User: My target is a response regulator transcription factor from Actinomycetota, possibly a single domain of it: GRRGDLRSHAPGLPGEELVRLIRERDQDTPIIVISARTAASDKVDLLKLGADDYLAKPFDLDELLARIEVQLRHHGRSSAIATSNDGVLRFRDWTLDPQARVFCAAGAQLALTRIEFNIMEILMRHPKRVFTKQELFEQAWGEPYAADDNTVNVHVSNIRSKLKASGTDGYLKTVWGMGFKLVE

The starting design is a 64-residue minibinder: SAEEEARRLYRIVAPKAREVARAQGLPDVTVNVFVGPPPDPRDPGPAFIIRLTPRVPASEARRR

Predicted starting complex, target first:
């Protein structure tokens, strides 16, 4: 039978479940999580569920505002794409429309989070290039890379998991010691 | 309370988010601050989730 949460008669909504609920209806809108404490596993779990960024309390207000600016700049760039040369990108059985923010694998649309979409766009714009974790992080988040951050690996793992149903997860390869690339 | 802390966070974030959005040519942004329980029961405080929704009413934009 069901077991109630110790905190409420309705299951408590930990930050993880709230992010999941938001993402069931909204893959695109920036989400920043702020928590009083975090283990590394808590950060990974929230990012895996689709949070775009994470900030520990107590936080520096300037840092929070900088993260908001980055998130809005990247989202605003997508909104301003009508002024750029961003046509539909194609790679083997993938298509990516930067303007509509739609990604399809083998004819089926996949629900990618904003960051997952950004990563795919970066890779598909330069399909022959090996991207380091630092390069992907900095380009997809617009923030300086933290050397011990496992964030890119988690997002790439999520992308691969979503690609399995189409059989195209093998198009994205980890190049040991260097980073990630697309495979022709 | 957690609700009071969330309202204070909203008061800090919302005006700045609108300022940033305006500076970048976005029409507006809706800020939501949600309160969730901590992800670890040993964590002393609630988690806050900030959602930043740039608003572009398609019908209003086309009319202008």
């Amino acid at each position: 039978g069901r077991r109630g949460d110790l905190r409420s008669h309705a299951p408590g909504l930990p930050g993880e479940e709230l992010v999941r609920l938001i993402r069931e209806r909204d893959q695109d809108t920036p989400i920043i999580v702020i928590s009083a404490r975090t283990a590394a596993s808590d950060k990974v779990d929230l990012l895996k569920l689709g949070a775009d960024d994470y900030l520990a309390k107590p936080f520096d207000l300037d840092e929070l505002l900088a993260r908001i600016e980055v998130q809005l700049r990247h989202h605003g760039r997508s909104s301003a794409i009508a002024t750029s040369n961003d046509g539909v990108l194609r790679f083997r059985d993938w298509t990516l429309d930067p303007q509509a923010r739609v990604f399809c694998a083998a004819g089926a649309q996949l629900a990618l989070t904003r960051i997952e979409f950004n990563i795919m766009e970066i890779l598909m714009r330069h399909p022959k290039r090996v991207f380091t974790k630092q390069e992907l992080f900095e380009q997809a988040w617009g923030e300086p890379y933290a050397a011990d951050d496992n964030t890119v690996n988690v997002h790439v793992s999520n992308i691969r998991s979503k690609l399995k149903a189409s059989g195209t997860d093998g198009y994205l390869k980890t190049v040991w010691g260097m980073g990630f690339k697309l495979v022709e | 309370s957690a609700e009071e802390e969330a309202r204070r966070l909203y008061r800090i974030v919302a005006p700045k988010a609108r300022e940033v959005a305006r500076a970048q040519g976005l029409p507006d942004v809706t800020v939501n601050v949600f309160v969730g329980p901590p992800p670890d029961p040993r964590d002393p405080g609630p988690a806050f989730i900030i959602r930043l929704t740039p608003r572009v009413p398609a019908s209003e934009a086309r009319r202008r």

Where does it sit?

Model: The binder's second strand pairs with the target's backbone at Pro30, Ile32 and Ile34. Its first helix lies against the target helix carrying Leu61, Leu65, Ile68 and Leu72, while its first strand and the following loop reach the target's Leu13, Pro14 and Leu18. All structures and outcomes here come from computer prediction, with nothing measured in an assay.

User: The first trial is P41V, at a binder loop proline with no steady target contact. What happens?

Model: Predicted binding is about the same. Valine finds no lasting contact either, so the interface probably has little use for this side chain. The starting design remains the best design so far.

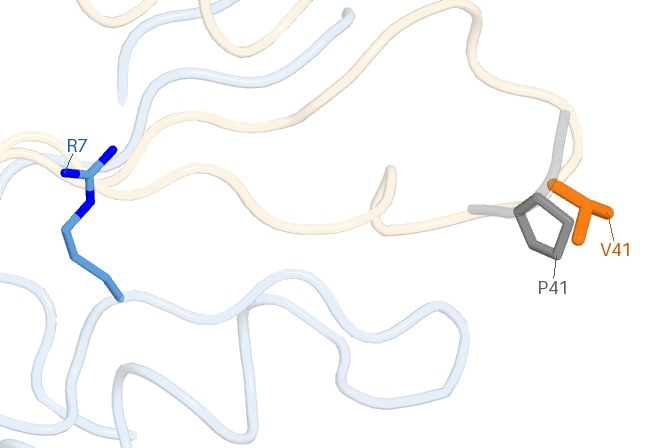
P41V near the target's Arg7, with the old side chain gray, the new one orange and target residues blue. The close-ups each come from a single predicted structure, whose polar contacts are dashed; the discussion ignores those that don't recur across predictions.

User: What about A21T/L26I? In the binder, helix residue Ala21 grazes the target's Leu72, and loop residue Leu26 rests on the target's Gly76.

Model: The pair is computed to be neutral and is dropped. Thr21 settles against Leu72, and Ile26 still meets Gly76. The binder's Lys16 gains a salt bridge to the target's Glu69, but packing elsewhere loosens, so gains and losses may cancel.

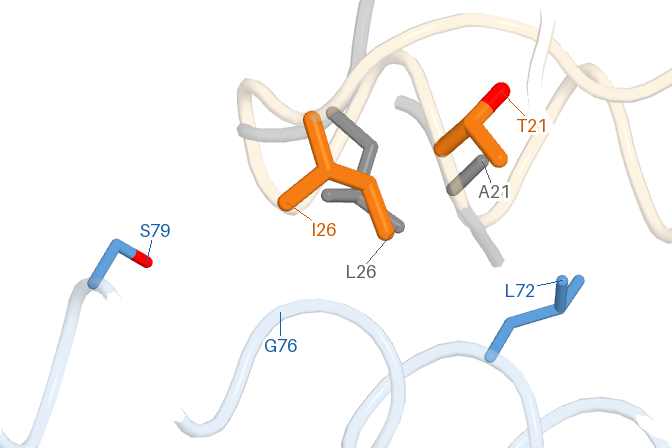
A21T/L26I beside the target's Leu72, Gly76 and Ser79.

User: And A47E? Ala47, on the binder's second strand, only brushes the target's Ile34 and Ser35.

Model: This is expected to be a stronger binder and becomes the best design so far. Glu47 forms a salt bridge with the target's Arg37 and hydrogen bonds with its Ser35 and the backbone of its Gly15. A carboxylate reaches polar partners that a methyl group cannot, which apparently outweighs the like charge of the target's nearby Glu16.

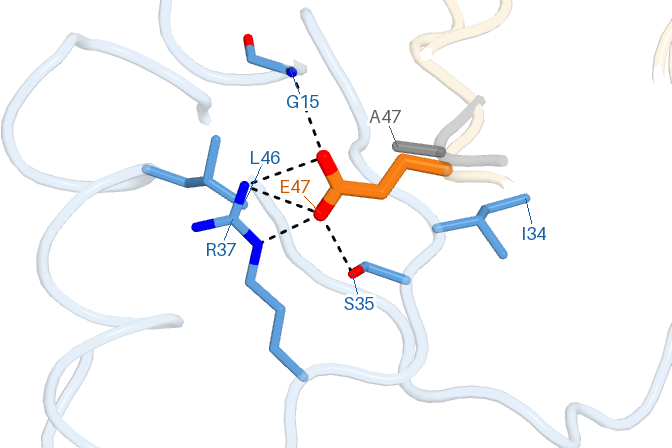
A47E among the target's Gly15, Ser35 and Arg37.

User: With Glu47 in place, how does L52V fare? The binder's Leu52 hydrogen bonds through its backbone to the target's Pro30 and packs against that residue, Ile68 and Leu72.

Model: It is predicted to diminish binding, so leucine stays. Val52 preserves the backbone bond and the Leu72 contact but no longer packs on Pro30 or Ile68. It is probably too short to fill this hydrophobic space.

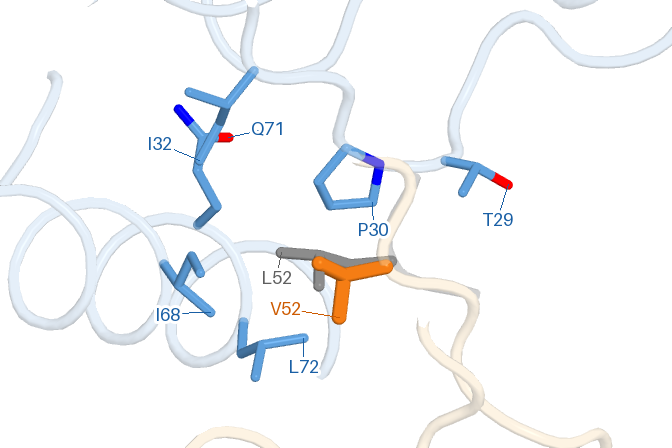
L52V with the target's Pro30, Ile68 and Leu72.

User: Consider D43R/E47R. The binder's loop residue Asp43 lies against the target's Ala36, and Glu47 has the polar contacts you just described.

Model: The result is a far poorer predicted binder and is discarded. Arg43 has no steady contact, and Arg47 merely leans on the target's Ser35, without the hydrogen bonds or salt bridge. A positive charge facing the target's Arg37 is a plausible cause, though both substitutions could contribute.

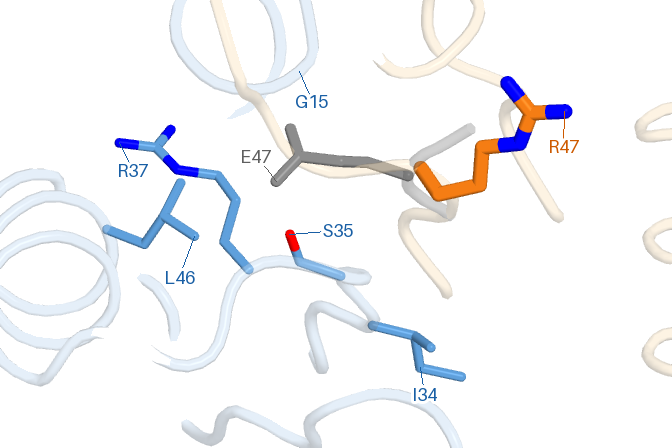
E47R near the target's Gly15, Ser35 and Arg37.

User: What does I49N/P54F do? On the binder's second strand, Ile49 sits against the target's Leu18, Val19 and Val33, and Pro54 against its His75.

Model: It is computed to be highly unfavorable and is set aside. The model cannot place this binder reliably, so there are no new contacts to describe. A polar amide would suit that hydrophobic patch badly, but the bulky phenylalanine could also be responsible.

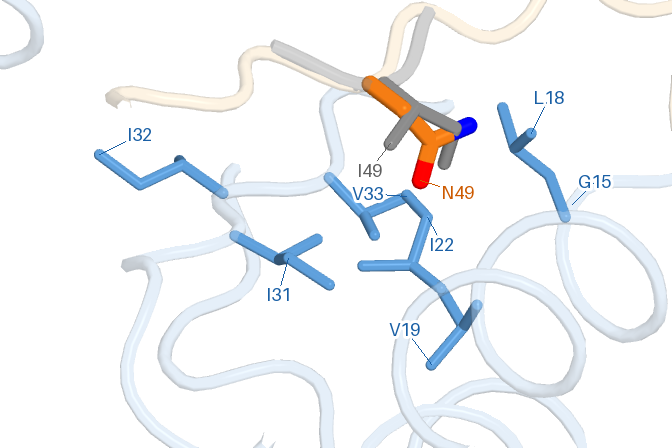
I49N with the target's Leu18, Val19 and Val33.

User: How about E3D/I50V? The binder's helix residue Glu3 has no stable contact, while Ile50 pairs with the backbone of the target's Ile32 and touches its Ile34 and Leu64.

Model: Expected binding hardly moves, and neither substitution is kept. Asp3 stays clear of the target, and Val50 holds the backbone bond while giving up the packing. That packing may be dispensable, or a new salt bridge from the binder's Glu5 to the target's Lys57 may compensate.

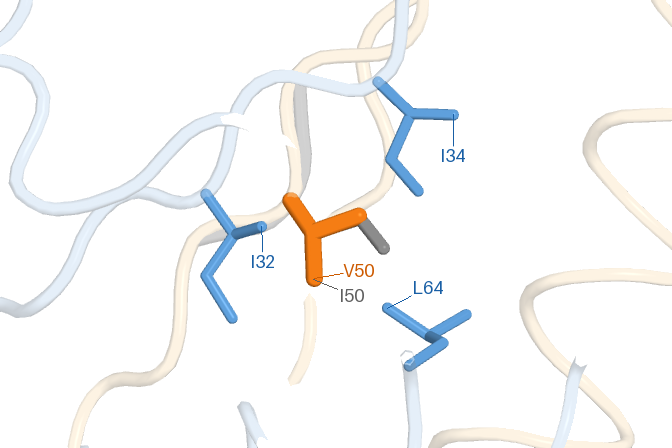
I50V beside the target's Ile32, Ile34 and Leu64.

User: Take P46D/E47A. The binder's loop residue Pro46 makes a backbone hydrogen bond to the target's Lys57, and Glu47 engages the target's Gly15, Ser35 and Arg37.

Model: This is expected to be a weaker binder, so it is not adopted. Asp46 retains the bond to Lys57, but Ala47 barely reaches the target. Losing the glutamate's contacts is the likely cause, since this reverses the A47E gain, although a cost from Asp46 cannot be excluded.

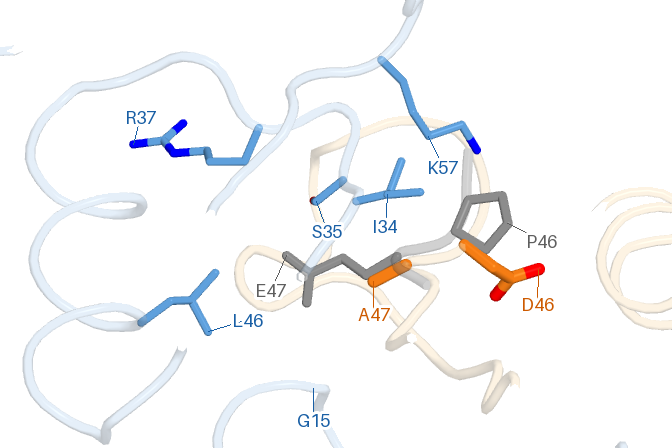
P46D/E47A near the target's Ser35, Arg37 and Lys57.

User: And D43F alone, replacing the binder's aspartate that lies against the target's Ala36?

Model: Predicted binding is essentially unchanged, and Asp43 stays. Phe43 just skims the target's Thr38. Since such different side chains fare alike, this position seems to contribute little, which points further toward position 47 in the D43R/E47R result.

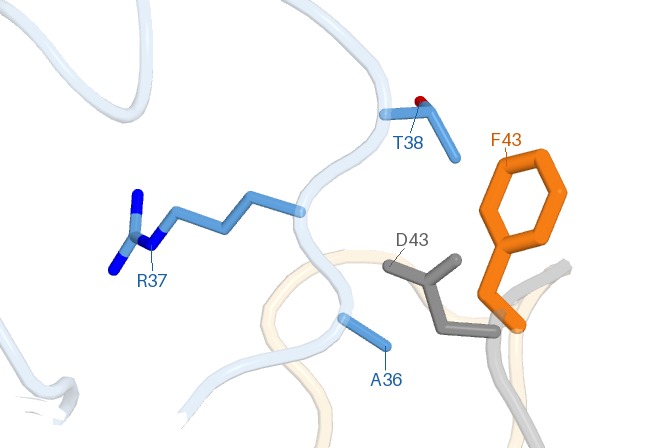
D43F near the target's Ala36, Arg37 and Thr38.

User: What about L26Y/G36A? The binder's Leu26 has no steady contact at this stage, and Gly36, on its first strand, lightly touches the target's Leu13 and Leu18.

Model: Together they are predicted to boost binding, and both join Glu47 in the best design so far. Ala36 packs against the target's Pro14, while Tyr26 makes no lasting contact and Glu47 loses its bond to the target's Gly15. The added methyl group may fill a small gap, but neither substitution is tested alone, so the credit belongs to the pair.

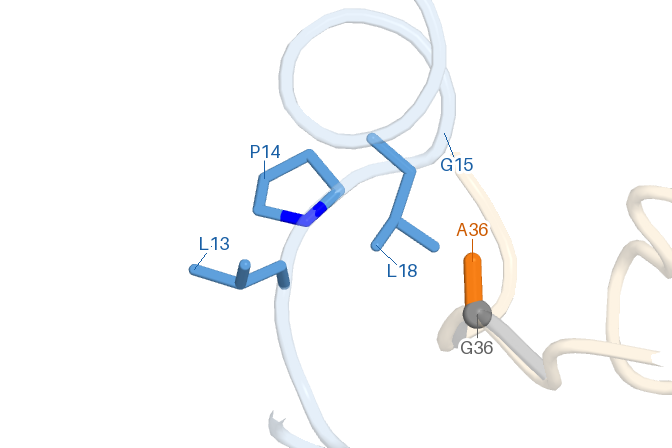
G36A beside the target's Leu13, Pro14 and Leu18.

User: How does K16F do? Lys16, in the binder's first helix, lies against the target's Leu65.

Model: It is computed to make no real difference, so lysine remains. Phe16 spreads across the target's Leu65, Ile68 and Glu69, but the binder's Val13 slips off the target's Leu64. The ring may be redistributing packing more than adding to it.

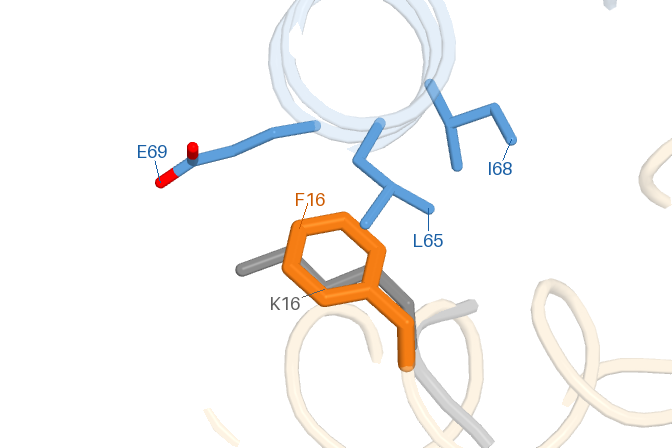
K16F against the target's Leu65, Ile68 and Glu69.

User: And P37Y? The binder's loop residue Pro37 now rests on the target's Gly12.

Model: This is a better predicted binder and becomes the best design so far. Tyr37 packs against the target's Pro11 and forms a backbone hydrogen bond with its Leu13. Proline has no amide hydrogen and restricts the backbone, so replacing it may allow that bond, while the ring adds nonpolar contact. The binder's Pro38 and Pro39 also settle onto the target's Arg37 and Pro14, respectively.

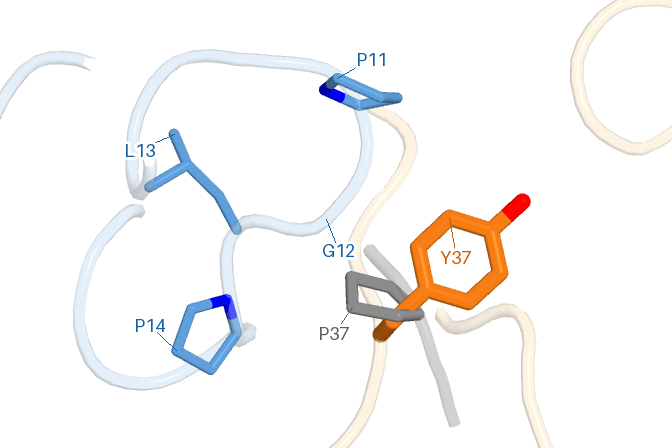
P37Y along the target's Pro11, Gly12, Leu13 and Pro14.

User: What happens with E47K/I50T? The binder's Glu47 again contacts the target's Gly15, Ser35 and Arg37, and Ile50 pairs with the target's Ile32 and touches its Ile34.

Model: The pair is expected to give a much weaker binder and is dropped. Lys47 finds a salt bridge with the target's Asp42 but loses the glutamate's polar contacts. Thr50 keeps the backbone bond and packs on Ile32 instead. Charge reversal probably hurts, as suspected with arginine, though a polar threonine among hydrophobic residues may add to the cost.

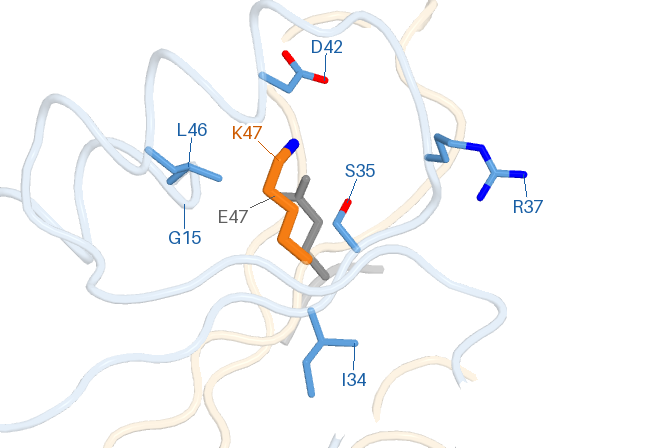
E47K among the target's Ser35, Arg37, Asp42 and Leu46.

User: Consider E5Y/Y37F. The binder's helix residue Glu5 grazes the target's Lys57, and Tyr37 contacts the target's Pro11 and Leu13.

Model: This is computed to be unfavorable, so neither is carried forward. Tyr5 barely reaches the target's Phe59. Phe37 retains the backbone bond to Leu13 but shifts from Pro11 to the target's Gly12. The lost Pro11 packing could matter, as could removing an acid near Lys57, and the trial cannot separate them.

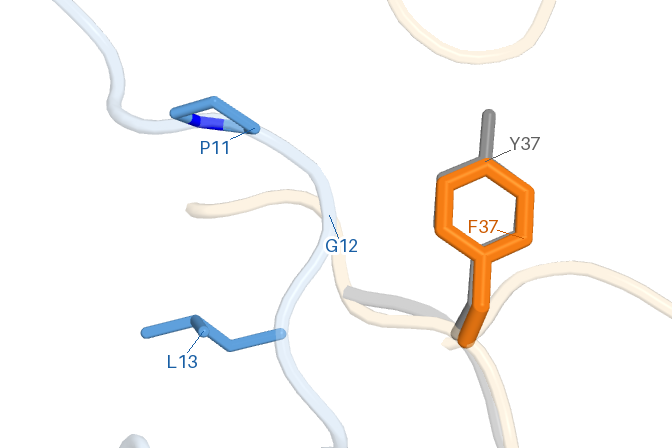
Y37F beside the target's Pro11, Gly12 and Leu13.

User: What about V20A? Val20, in the binder's first helix, touches the target's Glu69 and Leu72.

Model: Predicted binding stays about level, and valine is retained. Ala20 keeps only the Glu69 contact. The loss may be tolerable because the binder's Leu52 and Pro54 also cover Leu72.

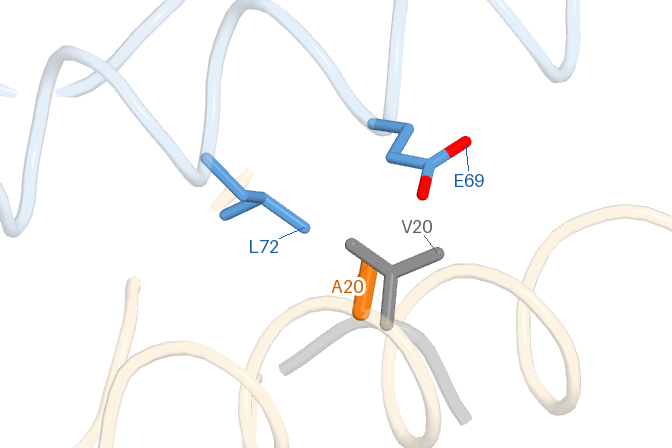
V20A facing the target's Glu69 and Leu72.

User: And I49M, at the binder's isoleucine against the target's Leu18, Val19 and Val33?

Model: It is a poorer predicted binder, so Ile49 stays. Met49 keeps those contacts and adds the target's Gly15, while the binder's Glu47 loses its hydrogen bond to that glycine. The longer, more flexible side chain may crowd the site or support the strand less well than branched isoleucine.

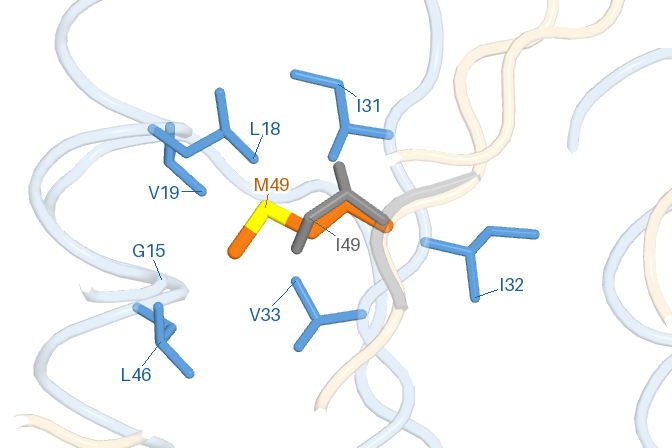
I49M among the target's Gly15, Leu18, Val19 and Val33.

User: Which design comes out best overall?

Model: The one carrying L26Y/G36A/P37Y/A47E. It has a confidently modelled interface and is expected to be a far stronger binder than the start: SAEEEARRLYRIVAPKAREVARAQGYPDVTVNVFVAYPPDPRDPGPEFIIRLTPRVPASEARRR

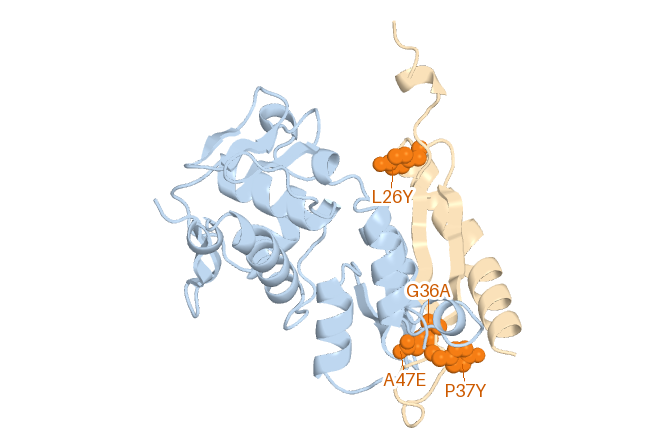
The final complex, with the target pale blue, the binder pale orange and side chains that differ from the start as orange spheres.

User: So what does this target want from a binder?

Model: The predictions favor a strand paired with the target's backbone at Pro30, Ile32 and Ile34, carrying well-matched side chains. Binder position 47 prefers glutamate, facing the target's Ser35 and Arg37. Position 49 prefers isoleucine against the target's Leu18, Val19 and Val33, and position 52 needs leucine's reach toward the target's Pro30, Ile68 and Leu72. In the binder's loop, Tyr37 is favored against the target's Pro11 and Leu13, and Ala36 with Tyr26 helps as a pair.

Binder positions 16, 20, 41 and 43 tolerate the single substitutions tried, and extra contacts alone do not ensure better predicted binding. The predictions argue against shortening Leu52 or putting methionine at 49. On the less certain evidence of paired substitutions, they also argue against a positive charge at 47 and polar side chains at 49 or 50.